# Editing a minibinder against a G/U mismatch-specific uracil-DNA glycosylase

Target, the G/U mismatch-specific uracil-DNA glycosylase from Schleiferiaceae: MSVKVYHRFNPFIPPGIKILIIGTFNPDVPCNAAHFYYSRPQNHFWRILPAVYDYPNLKKASPAEKQNFLSIHHIGLADLILSVNVETGCECNFSDQYLDDKVLEWFPVEKAILNHPTLKLVAFTRKSFEKIPAIRHRIHQVKSTCQSASIAFAFLPTPSRGITDQKLLDWKNVLNI

Starting design, a 74-residue minibinder: SFFDFDDDDDDDGSPEGEIRKLLEDFIDQMEDALEALKEAINDPDPDPERIEAILRAIRQIYDNFEKELLARLQ

Predicted structure:
Amino acid sequence: MSVKVYHRFNPFIPPGIKILIIGTFNPDVPCNAAHFYYSRPQNHFWRILPAVYDYPNLKKASPAEKQNFLSIHHIGLADLILSVNVETGCECNFSDQYLDDKVLEWFPVEKAILNHPTLKLVAFTRKSFEKIPAIRHRIHQVKSTCQSASIAFAFLPTPSRGITDQKLLDWKNVLNI
Amino acid sequence: SFFDFDDDDDDDGSPEGEIRKLLEDFIDQMEDALEALKEAINDPDPDPERIEAILRAIRQIYDNFEKELLARLQ
Repeated sequence: MSVKVYHRFNPFIPPGIKILIIGTFNPDVPCNAAHFYYSRPQNHFWRILPAVYDYPNLKKASPAEKQNFLSIHHIGLADLILSVNVETGCECNFSDQYLDDKVLEWFPVEKAILNHPTLKLVAFTRKSFEKIPAIRHRIHQVKSTCQSASIAFAFLPTPSRGITDQKLLDWKNVLNI
Repeated sequence: SFFDFDDDDDDDGSPEGEIRKLLEDFIDQMEDALEALKEAINDPDPDPERIEAILRAIRQIYDNFEKELLARLQ
């Protein structure tokens, strides 16, 4: 038996963005504590991204404060997956490896790219694709669209889990456009 | 918690690496569910149905971890 799980959030892609940062998924289930993109306990996005701009940690900031920071820096957020069909009892398995063969709807990233002519960079928040071939294939399609549109495409080390000086440096180098 | 094991370093495909990743995923899922539960209980207007749904999710996380771990130990 299976159940459809939707993404919890709408994309945050205001007019005039220069950078679109794409993650994988954020399931709308009770066990997901997130109230915005990258706001789960184990994620360091709201430490790393503000640090790129010499700004204080925003982990405890409200969604509105996070959105204001993104708008000031011309950054949009979206995820690659809109919905999945998972096994009943596995709704809280957020692993990309588990979800990879369960995607029902992909976010139409190519359309978002074409609708935002100010866009200079698309970045994906994962560098490895071990055992996730559908996600790998999907992001290579996005990369091809960026190449055809003369938009830069880059991979970022995941903001989840640990943080290192090298991870921060990599984020600074990618996002300094 | 700072269990950062979904980076490239830990995905070697071995049986030991698979069990390590299973444990990392369990810990991440449980931390997320416990944070959701804490927020639900501390809400000025608590919703018993939401609290019950989170408690059921915590049980599912544990049951799935137990099932997957025991299957890999055989």

The site consists mostly of target loops. Binder helices 2 and 3 cover the target's Pro30 to Ala33 loop, where binder Asp32 and Ala33 form hydrogen bonds with the target backbone. Helix 2 also meets target Arg40, Pro41 and Gln42, while helix 3 rests on target Gly89 and Cys92. Acidic binder residues pair with target Lys131 and Arg161 on a largely basic flank.

All structures and binding effects reported here are computed, not measured. Each variant is made from and compared with the template, the best design so far, which is initially the starting design. Edits always refer to binder positions.

## D8L+K21P

The D8L+K21P variant is modeled as binding the target less well than the template. Binder Leu8 gains only a glancing contact with target Lys127, and Pro21 loses the lysine's light contact with target Gln97. The binder shifts, and its Asp32 no longer packs against target Asn32 or bonds to the backbone of target Ala33. Proline lacks the amide hydrogen a helix needs, so distortion of helix 2 is a plausible cause, although the edits are not separated.

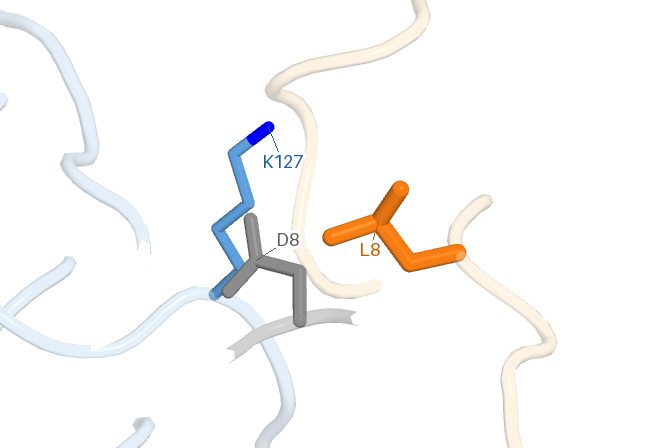
D8L near target Lys127, with the old binder laid onto the new pose, the old side chain in gray, the new in orange and the target in blue. Dashes in these pictures mark polar contacts in a single prediction; the text counts only contacts that most of the models share.

## D28R+A36V

With D28R+A36V, predicted affinity drops sharply. In the template, binder Asp28 lies against target Gln42 and forms a salt bridge with target Arg161, while binder Ala36 rests on target Ala33. The variant has no reliable placement. Reversing a charge beside an arginine could be responsible, as could crowding the loop with a branched side chain.

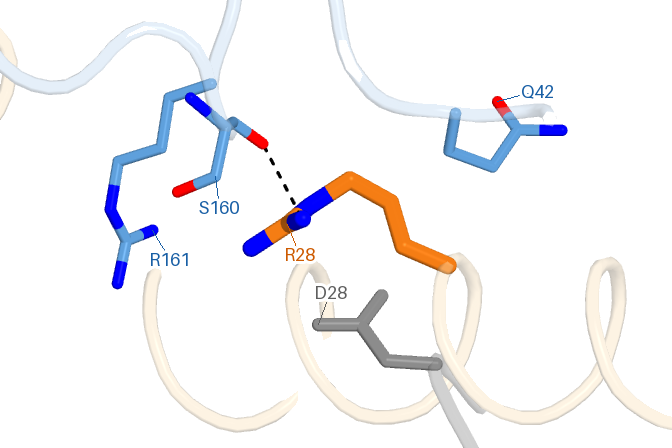
D28R with target Gln42, Ser160 and Arg161.

## D28Y+N64D

The D28Y+N64D variant is predicted to associate less readily than the template. Its placement is too uncertain to assign contacts. Binder Asn64 only grazes target Cys90 in the template, whereas Asp28 makes a salt bridge that tyrosine cannot. Both replacements at position 28 remove a carboxylate, suggesting that the charge matters, but neither is tested alone.

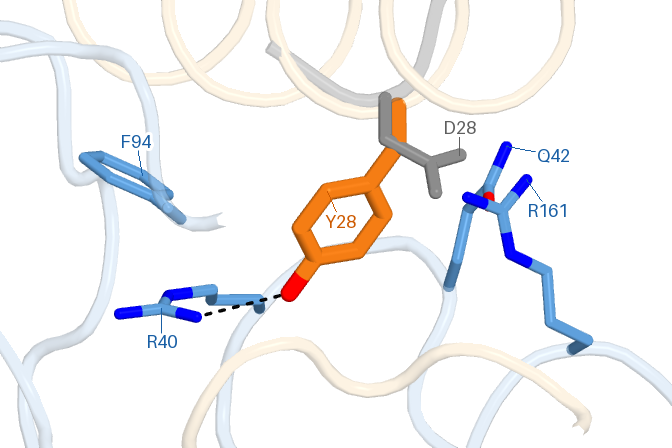
D28Y with target Arg40, Gln42, Phe94 and Arg161.

## D4N+A36E

In the presence of D4N+A36E, modeled binding is greatly diminished. No dependable bound arrangement emerges. Binder Asp4, in the N-terminal loop, only brushes target Ser160 in the template, while Ala36 sits directly against target Ala33. Valine and glutamate at position 36 both accompany large losses, which hints at limited room there, though the partner edits may contribute.

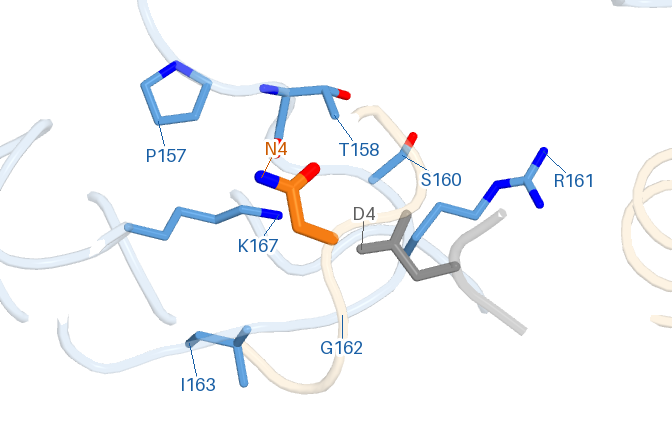
D4N laid onto the earlier design's pose, with target residues including Ser160, Arg161, Gly162 and Lys167.

## N64Y

N64Y is expected to make the binder hold the target less avidly. On helix 3, Tyr64 replaces a marginal contact with target Cys90 by packing against target Asn93, and binder Gln60 gains a hydrogen bond to target Glu91. However, the binder moves, and its Asp32 loses contact with target Asn32 and Ala33, including the backbone hydrogen bond. Accommodating the ring seems to cost more at that loop than it gains locally.

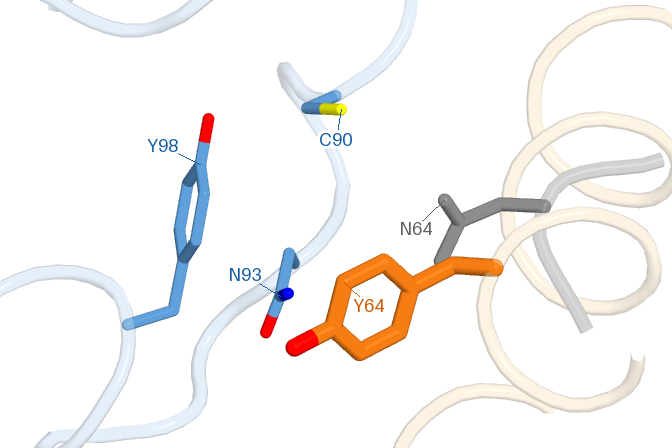
N64Y with target Cys90, Asn93 and Tyr98.

## I54M

I54M is expected to lower affinity substantially. Binder Ile54, on helix 3, packs against target Pro30, and with methionine the complex cannot be modeled with confidence. Since both side chains are hydrophobic, this single edit suggests that shape matters: compact, branched isoleucine may fit the proline ring better than a longer, flexible chain.

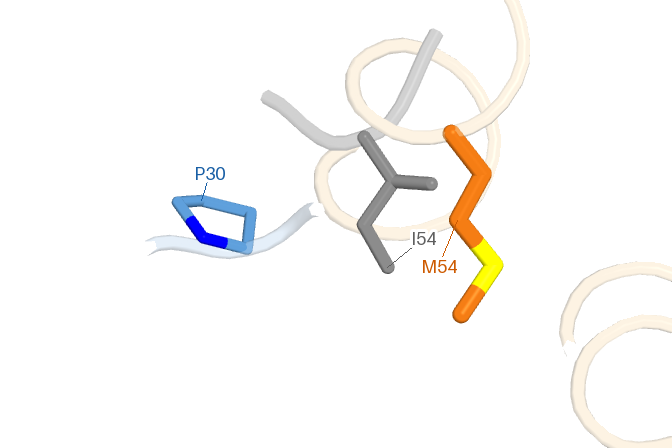
I54M with target Pro30.

## D11N+E35N

When D11N+E35N is modeled, it appears to impair binding. Binder Asn11 removes a negative charge close to target Glu130 but makes no lasting contact. Binder Glu35 spans target Ala33 and Pro41, whereas the shorter Asn35 reaches only the proline. In the shifted pose, binder Ala36 gains contact with target Cys31, but binder Ala33 loses its packing and backbone hydrogen bond there. These losses may outweigh any relief of repulsion.

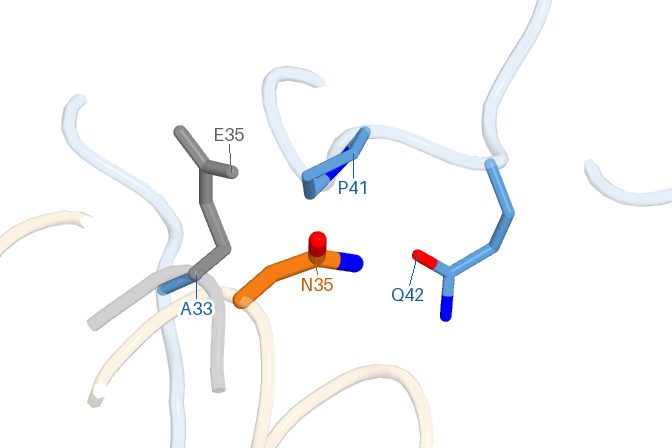
E35N with target Ala33, Pro41 and Gln42.

## F2L+D4Q+E35L

With F2L+D4Q+E35L, affinity is predicted to decrease. Binder position 2 has no persistent contact before or after, Gln4 loses a faint contact with target Ser160, and Leu35 retains the packing against target Ala33 and Pro41. The binder is repositioned, but the contacts do not explain the loss.

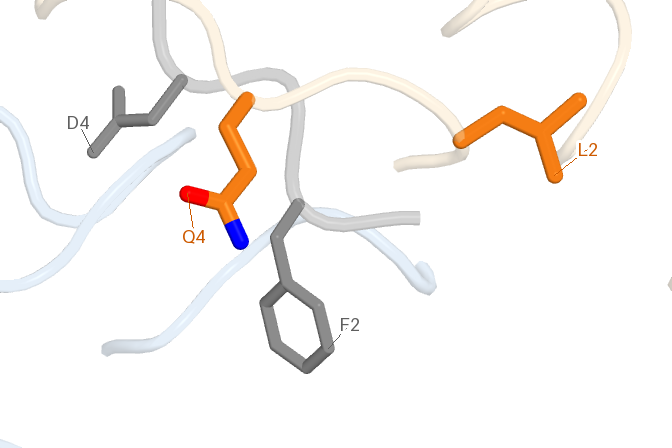
D4Q and F2L, with the old binder laid onto the new pose and no target residue close enough to draw.

## D32N

The D32N variant is predicted to associate more readily than the template. Binder Asn32, on helix 2, keeps the hydrogen bond to the backbone of target Ala33 and adds one to target Asn32. It still packs against that asparagine, while its other packing moves from target Ala33 and Arg40 to Pro41. An amide is about the size of a carboxylate but can donate hydrogen bonds as well as accept them, which probably suits this polar loop. D32N is carried forward in the new template.

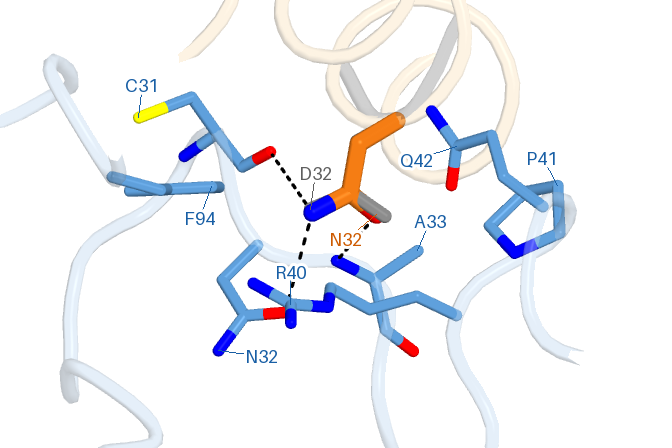
D32N with target residues including Asn32, Ala33, Arg40 and Pro41.

## D7E

In the presence of D7E, computed binding appears essentially unaffected. The pose changes, and Glu7 on binder helix 1 loses the aspartate's slight contact with target Ser128, which apparently contributes little. The template is retained.

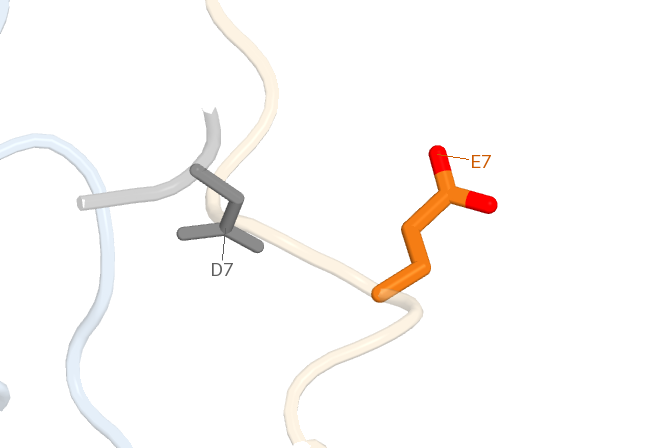
D7E, with the old binder laid onto the new pose and no target residue close enough to draw.

## D8E+E39W

With D8E+E39W, the binder is expected to bind much as before. Binder position 8 has no stable contact with either acid. Trp39 gives up the glutamate's packing and hydrogen bond with target His35, while the shifted binder gains a hydrogen bond from its Asn64 to the backbone of target Gly89. These changes may offset each other, and neither edit is kept.

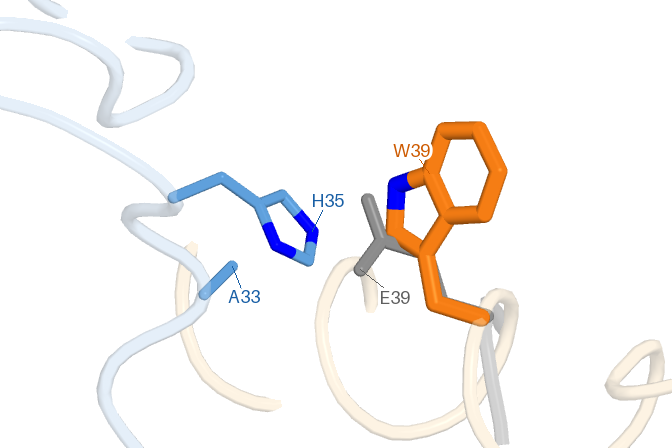
E39W with target Ala33 and His35.

## D7E+G13D+E24F

D7E+G13D+E24F is expected to raise affinity. On binder helix 2, Phe24 exchanges a salt bridge with target Arg161 for packing against it, and aromatic rings can interact favorably with arginine's flat, charged end. Binder Glu7 grazes the same arginine instead of target Ser128, which now forms a hydrogen bond with binder Asp11. Binder Asp13 brings a potentially repulsive charge near target Glu130, where glycine has no lasting contact.

D7E alone is neutral, which points toward the other edits or the combination, but no single edit can be credited. All three join the template.

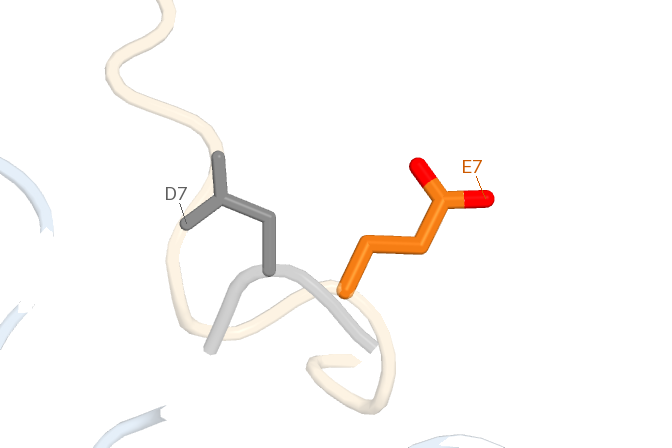
D7E in this variant, with the old binder laid onto the new pose and no target residue within drawing range.

## D9S+A33D

Modeling D9S+A33D indicates severely impaired binding. Binder position 9 has no regular target partner in either form. Binder Asp33 still touches target Cys31 but loses the alanine's backbone-to-backbone hydrogen bond with it. Helix 3 also resettles: binder Ala57 replaces Ile61 against target Cys92, and binder Gln60 trades packing against target Gly89 for a bond to its backbone. A larger, charged residue at position 33 probably keeps the backbones apart, although D9S is not ruled out.

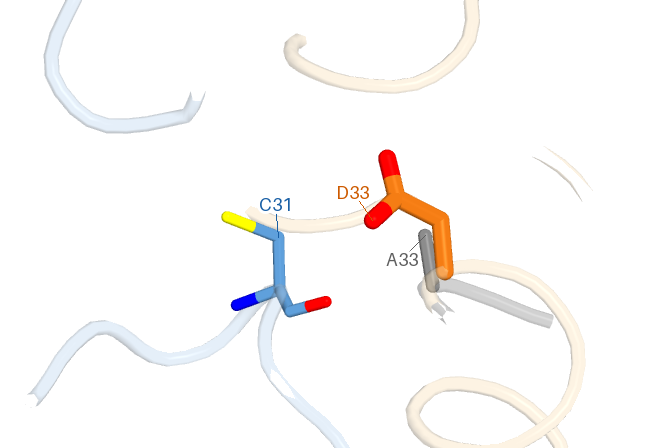
A33D with target Cys31.

## D6T

With D6T, predicted affinity stays about level. This binder loop residue swaps a marginal contact with target Gly162 for one with target Arg161, consistent with a minor role in this template. The edit is not kept.

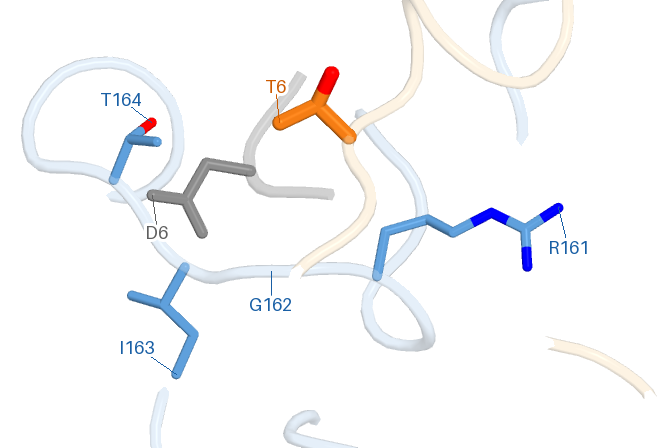
D6T with target Arg161, Gly162, Ile163 and Thr164.

## D11E

The D11E variant is predicted to associate about as readily as the template. Binder Glu11 only skims target Ser128 and Glu130, losing both the hydrogen bond to the former and the close approach of like charges at the latter. Binder Gln29 gains packing against target Cys92. Gains and losses may cancel, and Asp11 stays.

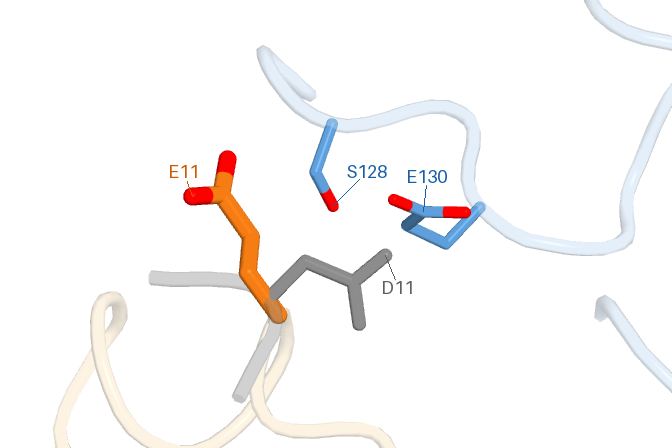
D11E with target Ser128 and Glu130.

## E18K+K21R

In the presence of E18K+K21R, modeled binding is enhanced. The local contacts do not explain this: binder Lys18 loses the glutamate's salt bridge with target Lys131, and binder Arg21, like the lysine it replaces, sits close to that same positive charge. Farther along helix 2, binder Gln29 gains packing against target Cys92, but that contact also appears with the neutral D11E. Both edits enter the template, with their separate contributions unknown.

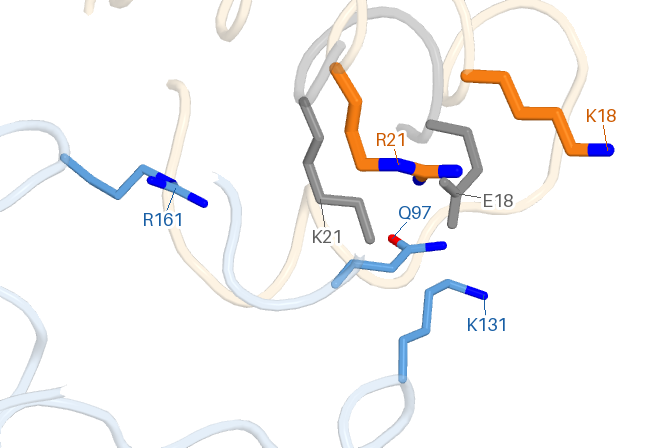
K21R and E18K with target Gln97, Lys131 and Arg161.

## E39D

E39D is expected to leave affinity roughly intact. Binder Asp39 forms a hydrogen bond with target His35, whereas Glu39 in this template only brushes target Ala33. Losing a bond to that histidine in D8E+E39W is also neutral, so it seems to count for little. The template is unchanged.

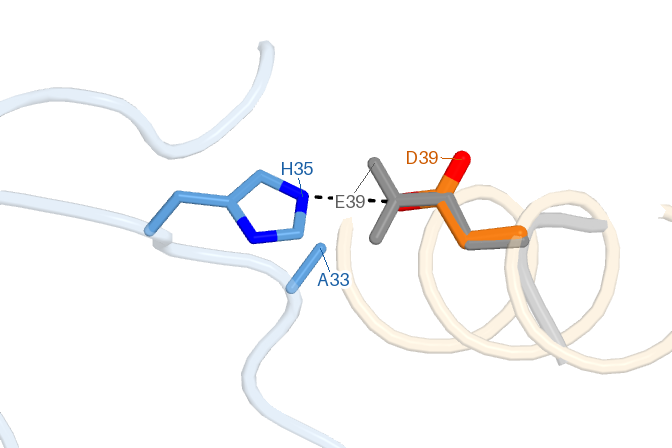
E39D with target Ala33 and His35.

## The final design: D7E+G13D+E18K+K21R+E24F+D32N

The best design is the template established by E18K+K21R: SFFDFDEDDDDDDSPEGKIRRLLFDFIDQMENALEALKEAINDPDPDPERIEAILRAIRQIYDNFEKELLARLQ

It is predicted to bind far better than the starting design, and its interface is modeled with confidence. The binder's N-terminal region now lies along the basic flank. Binder Glu7 bonds to the backbone of target Lys127, Ser128 and Thr158, and binder Phe5 joins Phe24 against target Arg161. Salt bridges link binder Asp6 to target Lys167, binder Asp10 to target Arg126 and Arg161, binder Asp13 to target Lys131, and binder Asp28 to target Arg40. The backbone bonds of Glu7 and the salt bridge of Asp13 are not seen when those edits first enter, so they may depend on the surrounding sequence and pose.

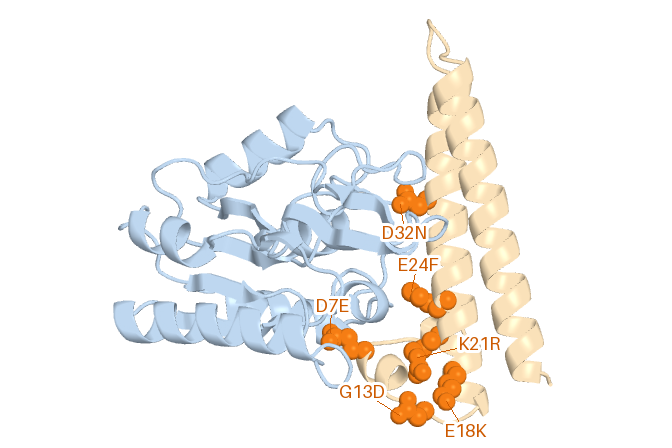
The final complex, with the target in pale blue, the binder in pale orange and side chains that differ from the start as orange spheres.

## What this target wants from a binder

The predictions favor a close fit to the target's Pro30 to Ala33 loop. Single edits give the clearest evidence, supporting a hydrogen-bonding amide at binder position 32 and branched isoleucine over methionine at 54. Combined edits suggest keeping small alanines at binder positions 33 and 36, an acid at 28 and glutamate at 35. Binder Gln60, Ile61 and Asn64 cover the target's Gly89 to Cys92 loop.

On the basic flank, the favored binder has an aromatic ring at 24 against target Arg161, acids at 7 and 13, and basic residues at 18 and 21, all supported only in combination. Binder positions 6 and 39 tolerate the replacements tried, and 11 accepts either acid.

The predictions disfavor tyrosine at binder position 64 and, less certainly, proline within helix 2, larger side chains at 33 or 36, and loss of the acid at 28. They argue against gaining a contact elsewhere at the expense of the hydrogen bonds to the backbone of target Cys31 and Ala33.